The starting design is a 91-residue minibinder that lays one strand along a strand of its target, the type VI secretion system tube protein TssD of Tenacibaculum maritimum. Nothing here was measured: structures and outcomes alike are computed.

Target: MNTVAKLCIGKDEWELHNTAITYYRCTRVTGRPTTETMGGYVAVRFTPKGNEEMMLDWMFANRMEDGKTAYPRCLYVLKQAEIVFYEGDFNGRILFKYRLEDCSVIYFKESFNTLWGMETSVVFSAAIQYYKDTFNAIPKIL

Starting design: GISEKEIERLIRRAEKQLPNPKKEILYRDDDAAVLELFRFDGDDGFTQEFFRYDPDGDFKRFFLDGDEDDDFSFDSMFDNPDGPFFFKFDN

A model of the two together, with the target as the first chain:
């Protein structure tokens, strides 16, 4: 089966060359519908097109609290992201997706080589939820 | 907070991935750091890496939490079949 995937953060999308998901504990590969959340790391690799600069802005940002004085600790900015898997090509049906809740960027790599061109690798830390699209089994919430 | 030893471990691990990089600490306080590494790869390219380090958070568990050899590489996440959720796509 030919499968393709993209990373979606707000209005931004990247077509992935690779993705890998590592959970802190037991991993689930059943493909069955579930809203169970598991902490872990998600690695993605893609060809940059410019909009991934938002990931660096996100990585360097510190979460602010309601106008108070300087915080004693720098906190990651957290966002929601999705990795969506399609059958065949990006016009195919959605097979399943992973939602990354409380997502933060912990590693960002950009490289260029005359043989391979430009490539970006990113690692996220997140609470990971698995969704398989069926008529009644997957929550409708983004 | 972040000790000088923890910063040096971060730099040494990053140097295994990027030999002889230009190094810059972009942000540091007692609780967090952002490290940038940049290197030309001969005449054929370049590599730039950014790490966000929080000594009590996910970075420490992900990068520094090991009792064995320090032979970790982010590229191994894409080629390591140990996890059940490894996907590689055409093109």
């Amino acid at each position: 089966m030919n499968t393709v995937a993209k990373l979606c953060i707000g209005k931004d999308e990247w077509e992935l060359h690779n993705t890998a998901i590592t959970y802190y504990r037991c991993t689930r590969v059943t493909g069955r519908p579930t809203t169970e959340t598991m902490g872990g790391y998600v690695a993605v690799r893609f060809t940059p097109k410019g909009n991934e600069e938002m990931m660096l802005d996100w990585m360097f940002a510190n979460r602010m609290e309601d106008g108070k004085t300087a915080y004693p600790r720098c906190l990651y900015v957290l966002k929601q992201a999705e990795i969506v898997f399609y059958e065949g090509d990006f016009n195919g049906r959605i097979l399943f997706k992973y939602r990354l809740e409380d997502c933060s960027v912990i590693y960002f790599k950009e490289s260029f080589n005359t043989l391979w061109g430009m490539e970006t690798s990113v690692v996220f830390s997140a609470a990971i939820q698995y969704y398989k699209d069926t008529f009644n089994a997957i929550p409708k919430i983004l | 907070g972040i000790s000088e030893k923890e910063i040096e471990r971060l730099i040494r691990r990053a140097e295994k991935q990027l030999p002889n990089p230009k190094k810059e600490i972009l942000y540091r306080d007692d609780d967090a750091a952002v490290l940038e590494l940049f290197r030309f790869d001969g005449d054929d390219g370049f590599t730039q890496e950014f790490f966000r380090y929080d000594p009590d958070g996910d970075f420490k568990r992900f990068f520094l939490d090991g009792d064995e050899d320090d032979d970790f590489s982010f590229d191994s996440m894409f080629d390591n079949p140990d996890g059940p959720f490894f996907f590689k796509f055409d093109n």

The binder's third strand pairs with target residues 106–112, its second and third helices rest on the target's sheet, and its tail follows target residues 17–21. Residues belong to the binder unless marked as the target's. Each mutant is made from, and compared with, the best design so far: the incumbent.

## Mutant 1

Do F46->H, F74->W and F87->I sacrifice predicted binding strength?

Result: Yes, predicted strength is sacrificed. F46 originally touches target F112 and M118, F74 target Y107 and V123, and F87 target T19, F85 and F96. Reshaping these largely hydrophobic contacts may spoil their fit, but the mutant has no reliable modelled placement.

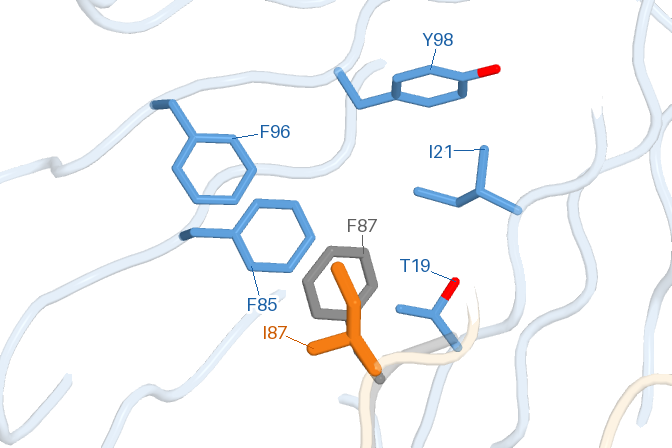
F87->I near target T19, F85 and F96, with the old side chain gray, the new one orange and target residues blue. Each close-up shows one of several predicted models, with close polar atoms joined by dashes; the description keeps to bonds found in a majority of the models.

## Mutant 2

True or false: the D41->G, F50->K mutant is predicted to bind less tightly than the incumbent.

Result: True, modelled binding is weaker. D41 has no lasting target contact, whereas F50, in the pairing strand, nestles against target L56, M59, F60 and F108. A charge probably suits that greasy patch poorly, though the mutant's position is uncertain.

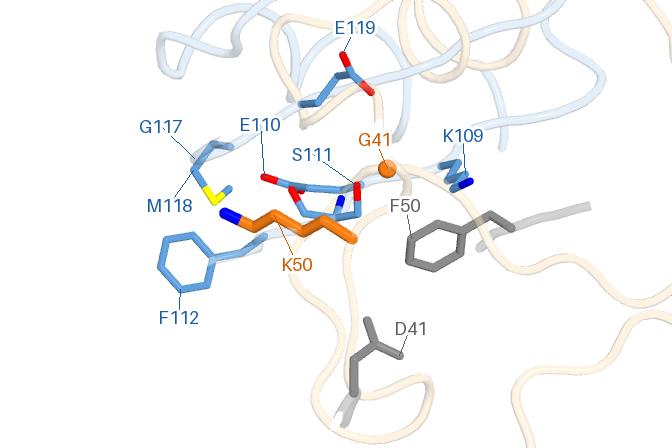
F50->K and D41->G, overlaid on the incumbent's pose, with target K109 through F112.

## Mutant 3

Is complex formation favoured or disfavoured by F46->Q with Q48->K?

Result: Disfavoured, by prediction. In the incumbent, F46 and Q48 form backbone hydrogen bonds with target F112 and E110, respectively. Losing the F46 ring may cost packing, but the swaps are not separated and no dependable structure emerges.

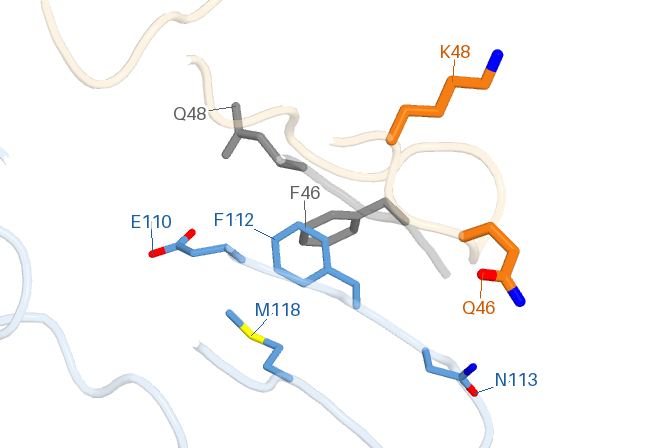
F46->Q and Q48->K with target E110, F112 and M118.

## Mutant 4

Would the D31->F, E49->Y mutant outcompete the incumbent?

Result: No, it is predicted to lose. Loop residue D31 originally hydrogen-bonds to the backbone of target R73, and strand residue E49 to target Y107. Bulky rings might disrupt these polar links, although the new arrangement is unresolved.

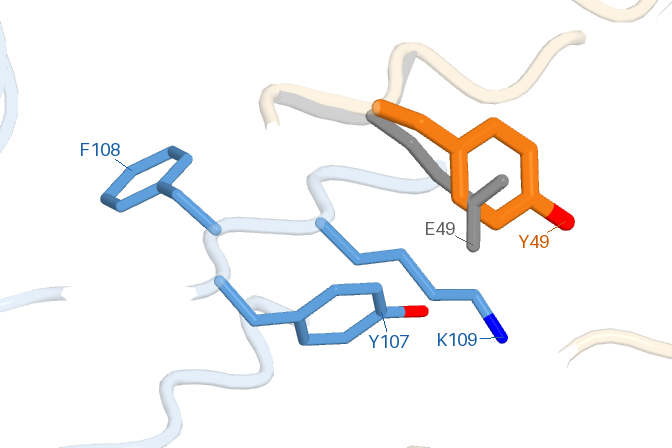
E49->Y with target Y107, F108 and K109.

## Mutant 5

True or false: D31->W with F85->V would cost some predicted binding.

Result: True, binding is lost in the model. The swaps remove the carboxylate that bonds to target R73 and a tail ring lying against target I21 and Y23. Without a trustworthy pose, either could be responsible.

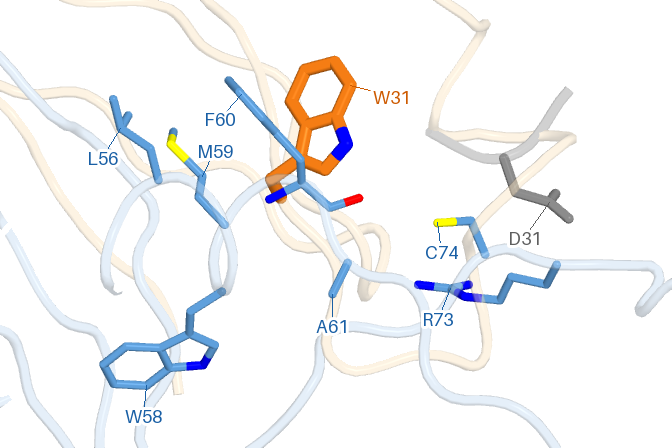
D31->W, overlaid on the incumbent's pose, with target F60, R73 and C74.

## Mutant 6

Do G45->S and R61->A sacrifice predicted binding strength?

Result: Yes, computed strength falls. G45 only grazes target F112 and N113, and R61 target Y24 and Y41. These faint contacts do not explain the loss, and the mutant cannot be placed reliably.

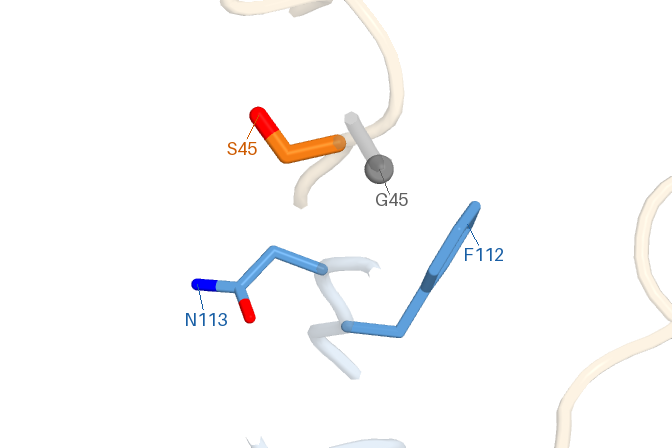
G45->S with target F112 and N113.

## Mutant 7

True or false: the F78->Y mutant is expected to bind less tightly than the incumbent.

Result: True, its predicted hold is looser. F78, in the third helix, sits against target N18, T19, A43, V44 and R45. The new pose is uncertain, but this site may lack room or a partner for a hydroxyl.

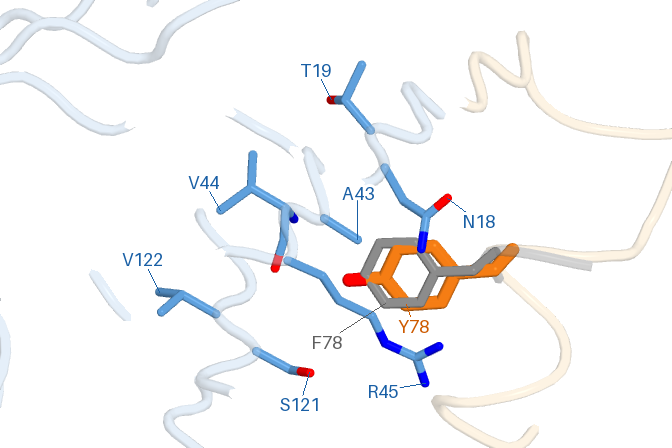
F78->Y with target N18, T19, A43 and R45.

## Mutant 8

Is complex formation favoured or disfavoured by F51->Y with F85->N?

Result: Favoured, the model predicts. Y51 keeps the strand's packing against target Y107. N85 retains the backbone bond to target I21 but leaves target Y23, while D54 parts from target Y76. The contacts do not explain the gain. Both swaps carry forward.

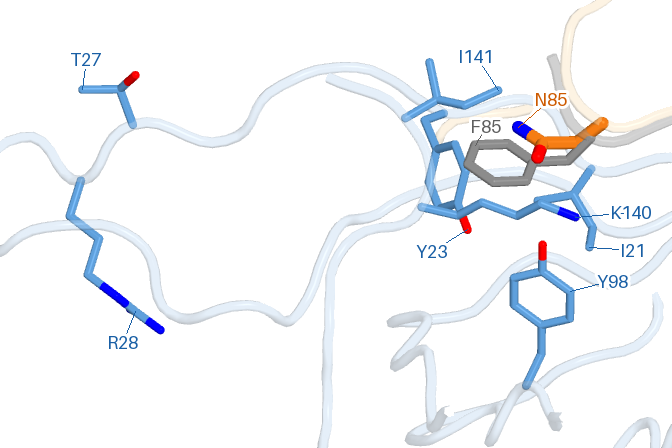
F85->N with target I21, Y23 and Y98.

## Mutant 9

Would the Q48->R mutant outcompete the incumbent?

Result: Yes, plausibly, and by a wide predicted margin. R48 keeps the backbone bond to target E110 and adds a salt bridge to it, which neutral glutamine cannot make. This pairing likely reinforces the joined strands, although tail contacts also shift and Q17 gains a hydrogen bond to target Y107. R48 carries forward.

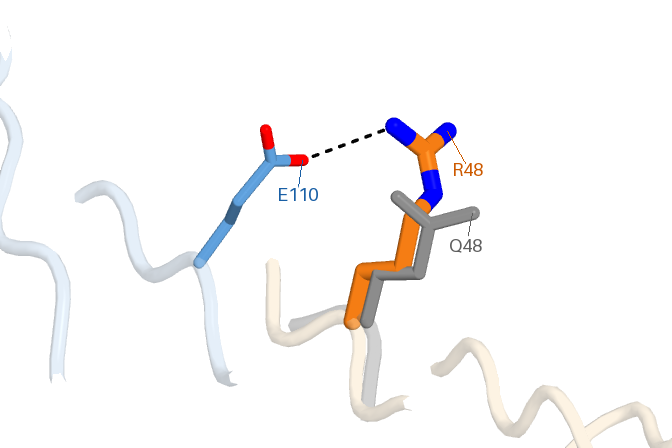
Q48->R with target E110.

## Mutant 10

True or false: D44->Q, G83->T and P84->M would cost some predicted binding.

Result: False; modelled binding is retained. Q44 preserves the backbone bond to target T114, which needs no particular side chain. Position 83 still has no stable contact, and M84 trades proline's packing on target R25 for a brush with target I21. The incumbent stays.

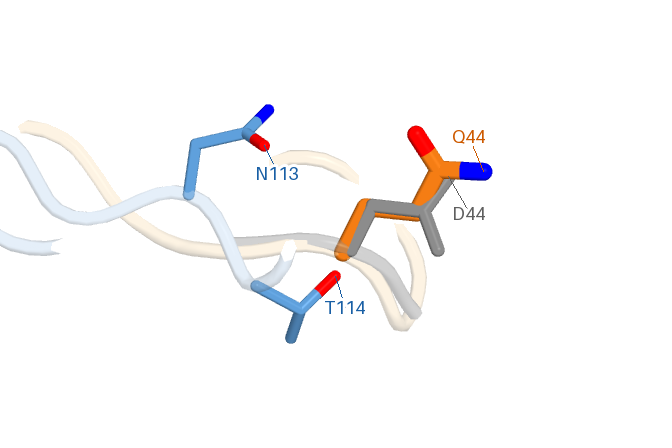
D44->Q with target N113 and T114.

## Mutant 11

Do R61->D and M77->T sacrifice predicted binding strength?

Result: Yes, predicted strength drops sharply. M77 reaches from the third helix to target Y41, A43 and V123, whereas the shorter threonine only skims target A20 and A43. Position 61 loses just a glancing touch on target Y24, so lost methionine packing seems the likelier cause.

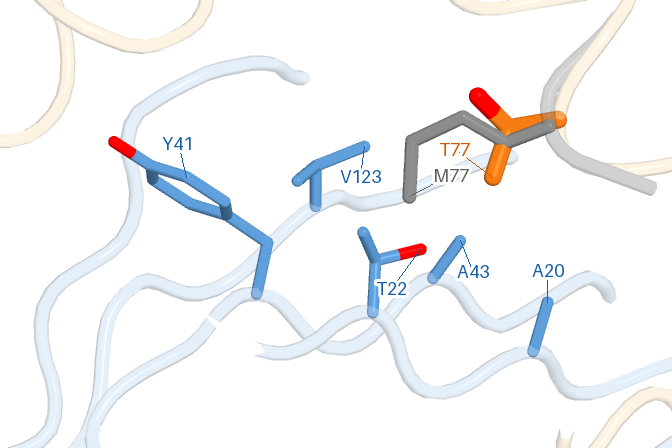
M77->T with target Y41, A43 and V123.

## Mutant 12

True or false: the F87->M mutant is predicted to bind less tightly than the incumbent.

Result: False; computed binding is roughly equal. Methionine keeps the tail against target I21 and Y98 while giving up target F85 and F96. A flexible hydrophobic side chain apparently suffices, but the swap is not kept.

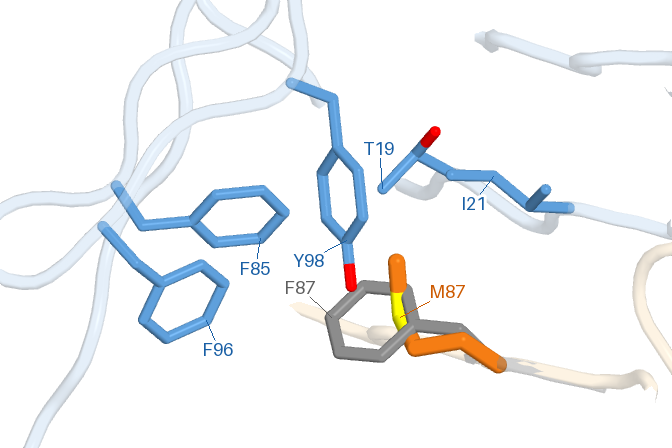
F87->M with target I21, F85, F96 and Y98.

## Mutant 13

Is complex formation favoured or disfavoured by N85->Y with F86->V?

Result: Neither; predicted formation is about the same. Position 85 lets go of target Y23, and position 86 of target A20, I21 and T22, suggesting that this tail packing contributes little. The incumbent stands.

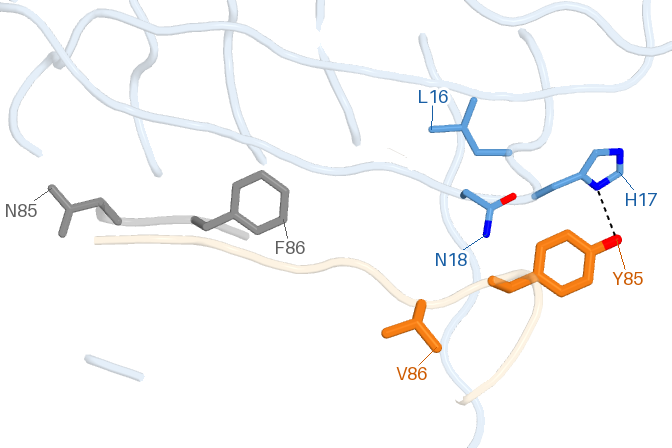
N85->Y and F86->V, with the old binder overlaid on the new pose, and target L16, H17 and N18.

## Mutant 14

Would the F62->S, F78->T mutant outcompete the incumbent?

Result: No, it is predicted to lose heavily. S62 scarcely reaches target Y41, where F62 rested. T78 gives up packing on target N18, A43, V44 and R45, and nearby F74 loses target Y107 and V123. Small polar side chains probably leave the helices poorly seated on the sheet.

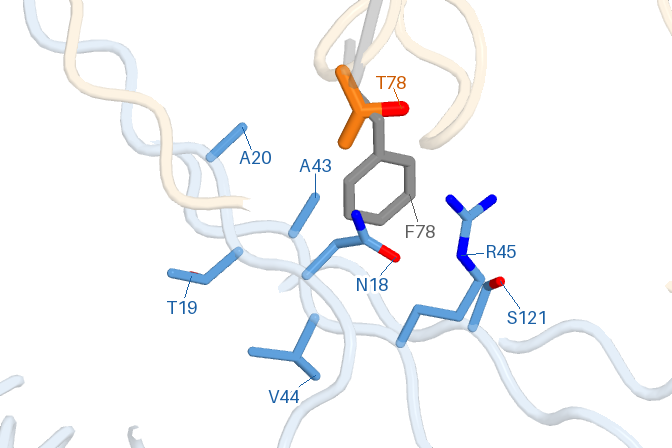
F78->T with target N18, A20, A43 and R45.

## Mutant 15

True or false: E49->F would cost some predicted binding.

Result: True, and the computed loss is large. Phenylalanine still lies against target Y107 and K109 but cannot make glutamate's hydrogen bond to that tyrosine, and T47 loses contact with the lysine. The bond, and perhaps a negative charge beside the lysine, appear to matter more than bulk.

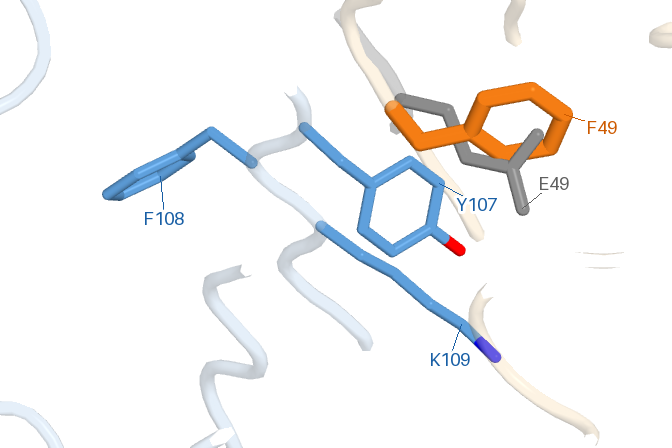
E49->F with target Y107, F108 and K109.

## Mutant 16

Do R48->Q and F86->L sacrifice predicted binding strength?

Result: Yes, a great deal in the model. Q48 keeps the backbone bond to target E110 but loses the salt bridge, and L86 only brushes target T19 and A20. Since mutant 13 tolerates losing F86 and mutant 9 isolates arginine's benefit, position 48 is the probable cause.

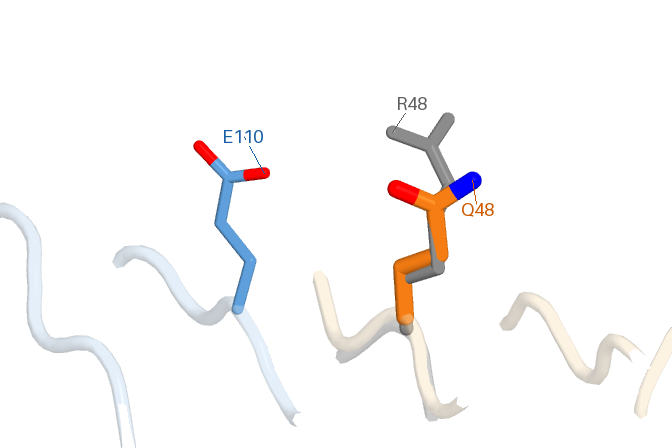
R48->Q with target E110.

## Mutant 17

True or false: the Y51->F, P84->N mutant is expected to bind less tightly than the incumbent.

Result: True, predicted binding weakens. F51 still meets target Y107, but position 84 leaves target R25 and Q17 loses its bond to target Y107. Mutant 10 tolerates replacing P84, which hints that the Y51 hydroxyl helps, though no contact shows how.

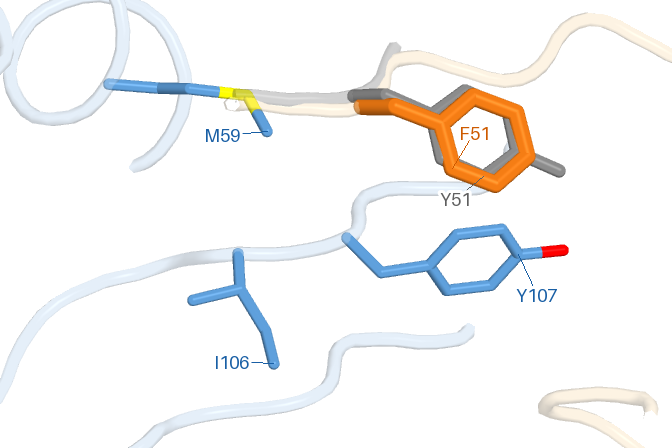
Y51->F with target M59, I106 and Y107.

## Mutant 18

Is complex formation favoured or disfavoured by F46->E?

Result: Strongly disfavoured, by prediction. The ring that lies against target F112 and M118 becomes a carboxylate, and no credible pose remains. Together with the histidine and glutamine mutants, this suggests that the site needs a hydrophobic partner.

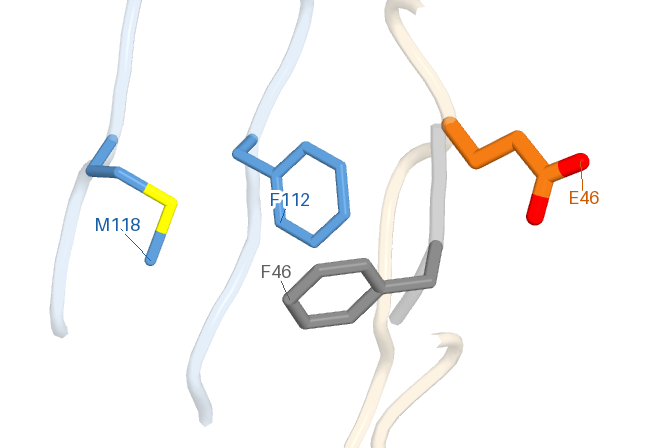
F46->E with target F112 and M118.

## Mutant 19

Would the D58->P, F62->L, D90->L mutant outcompete the incumbent?

Result: Yes, the prediction is that it would. In the second helix, P58 keeps the backbone bond to target Y41 and adds packing on target Y41 and S125, while L62 preserves contact with that tyrosine. L90 drops a hydrogen bond to target N18, and other tail contacts shift. Proline's packing and rigidity may help, but no swap is isolated. All three carry forward.

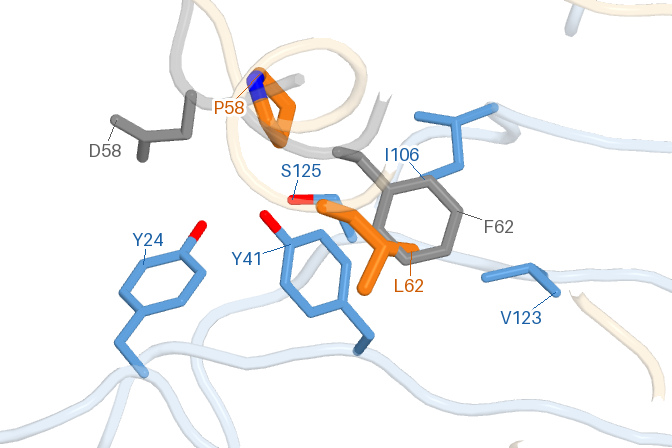
D58->P and F62->L with target Y24, Y41 and S125.

## The final design

Mutant 19 is the overall best, predicted to bind far better than the start. It carries Q48->R, F51->Y, D58->P, F62->L, F85->N and D90->L.

Final design: GISEKEIERLIRRAEKQLPNPKKEILYRDDDAAVLELFRFDGDDGFTREFYRYDPDGPFKRLFLDGDEDDDFSFDSMFDNPDGPNFFKFLN

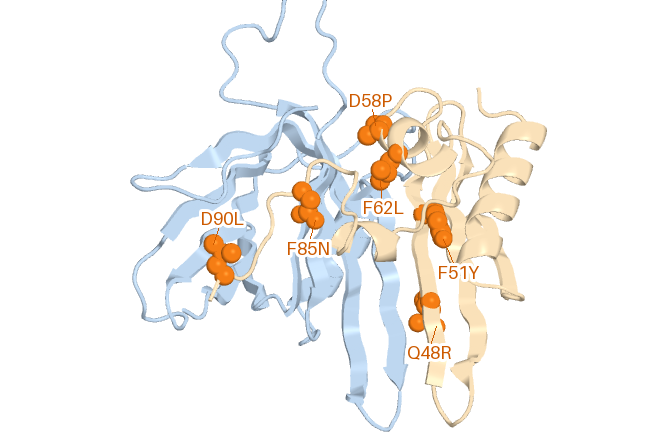
The whole final complex, with the target pale blue, the binder pale orange and side chains that differ from the start as orange spheres.

## What this target wants

The predictions favour a pairing strand with large hydrophobic side chains at 46 and 50, arginine at 48 opposite target E110, and glutamate at 49 beside target Y107 and K109. Tyrosine at 51 may help.

On the helices, they favour methionine at 77, phenylalanine at 78, a hydrophobic residue at 62 and possibly proline at 58, though most of this evidence comes from combined swaps. Tail positions 85–87 appear more forgiving.

The changes to avoid, by these predictions, are polar or charged residues at 46 and 50, aromatic rings at 49, loss of arginine at 48, small polar residues at 77 and 78, and even an added hydroxyl on F78.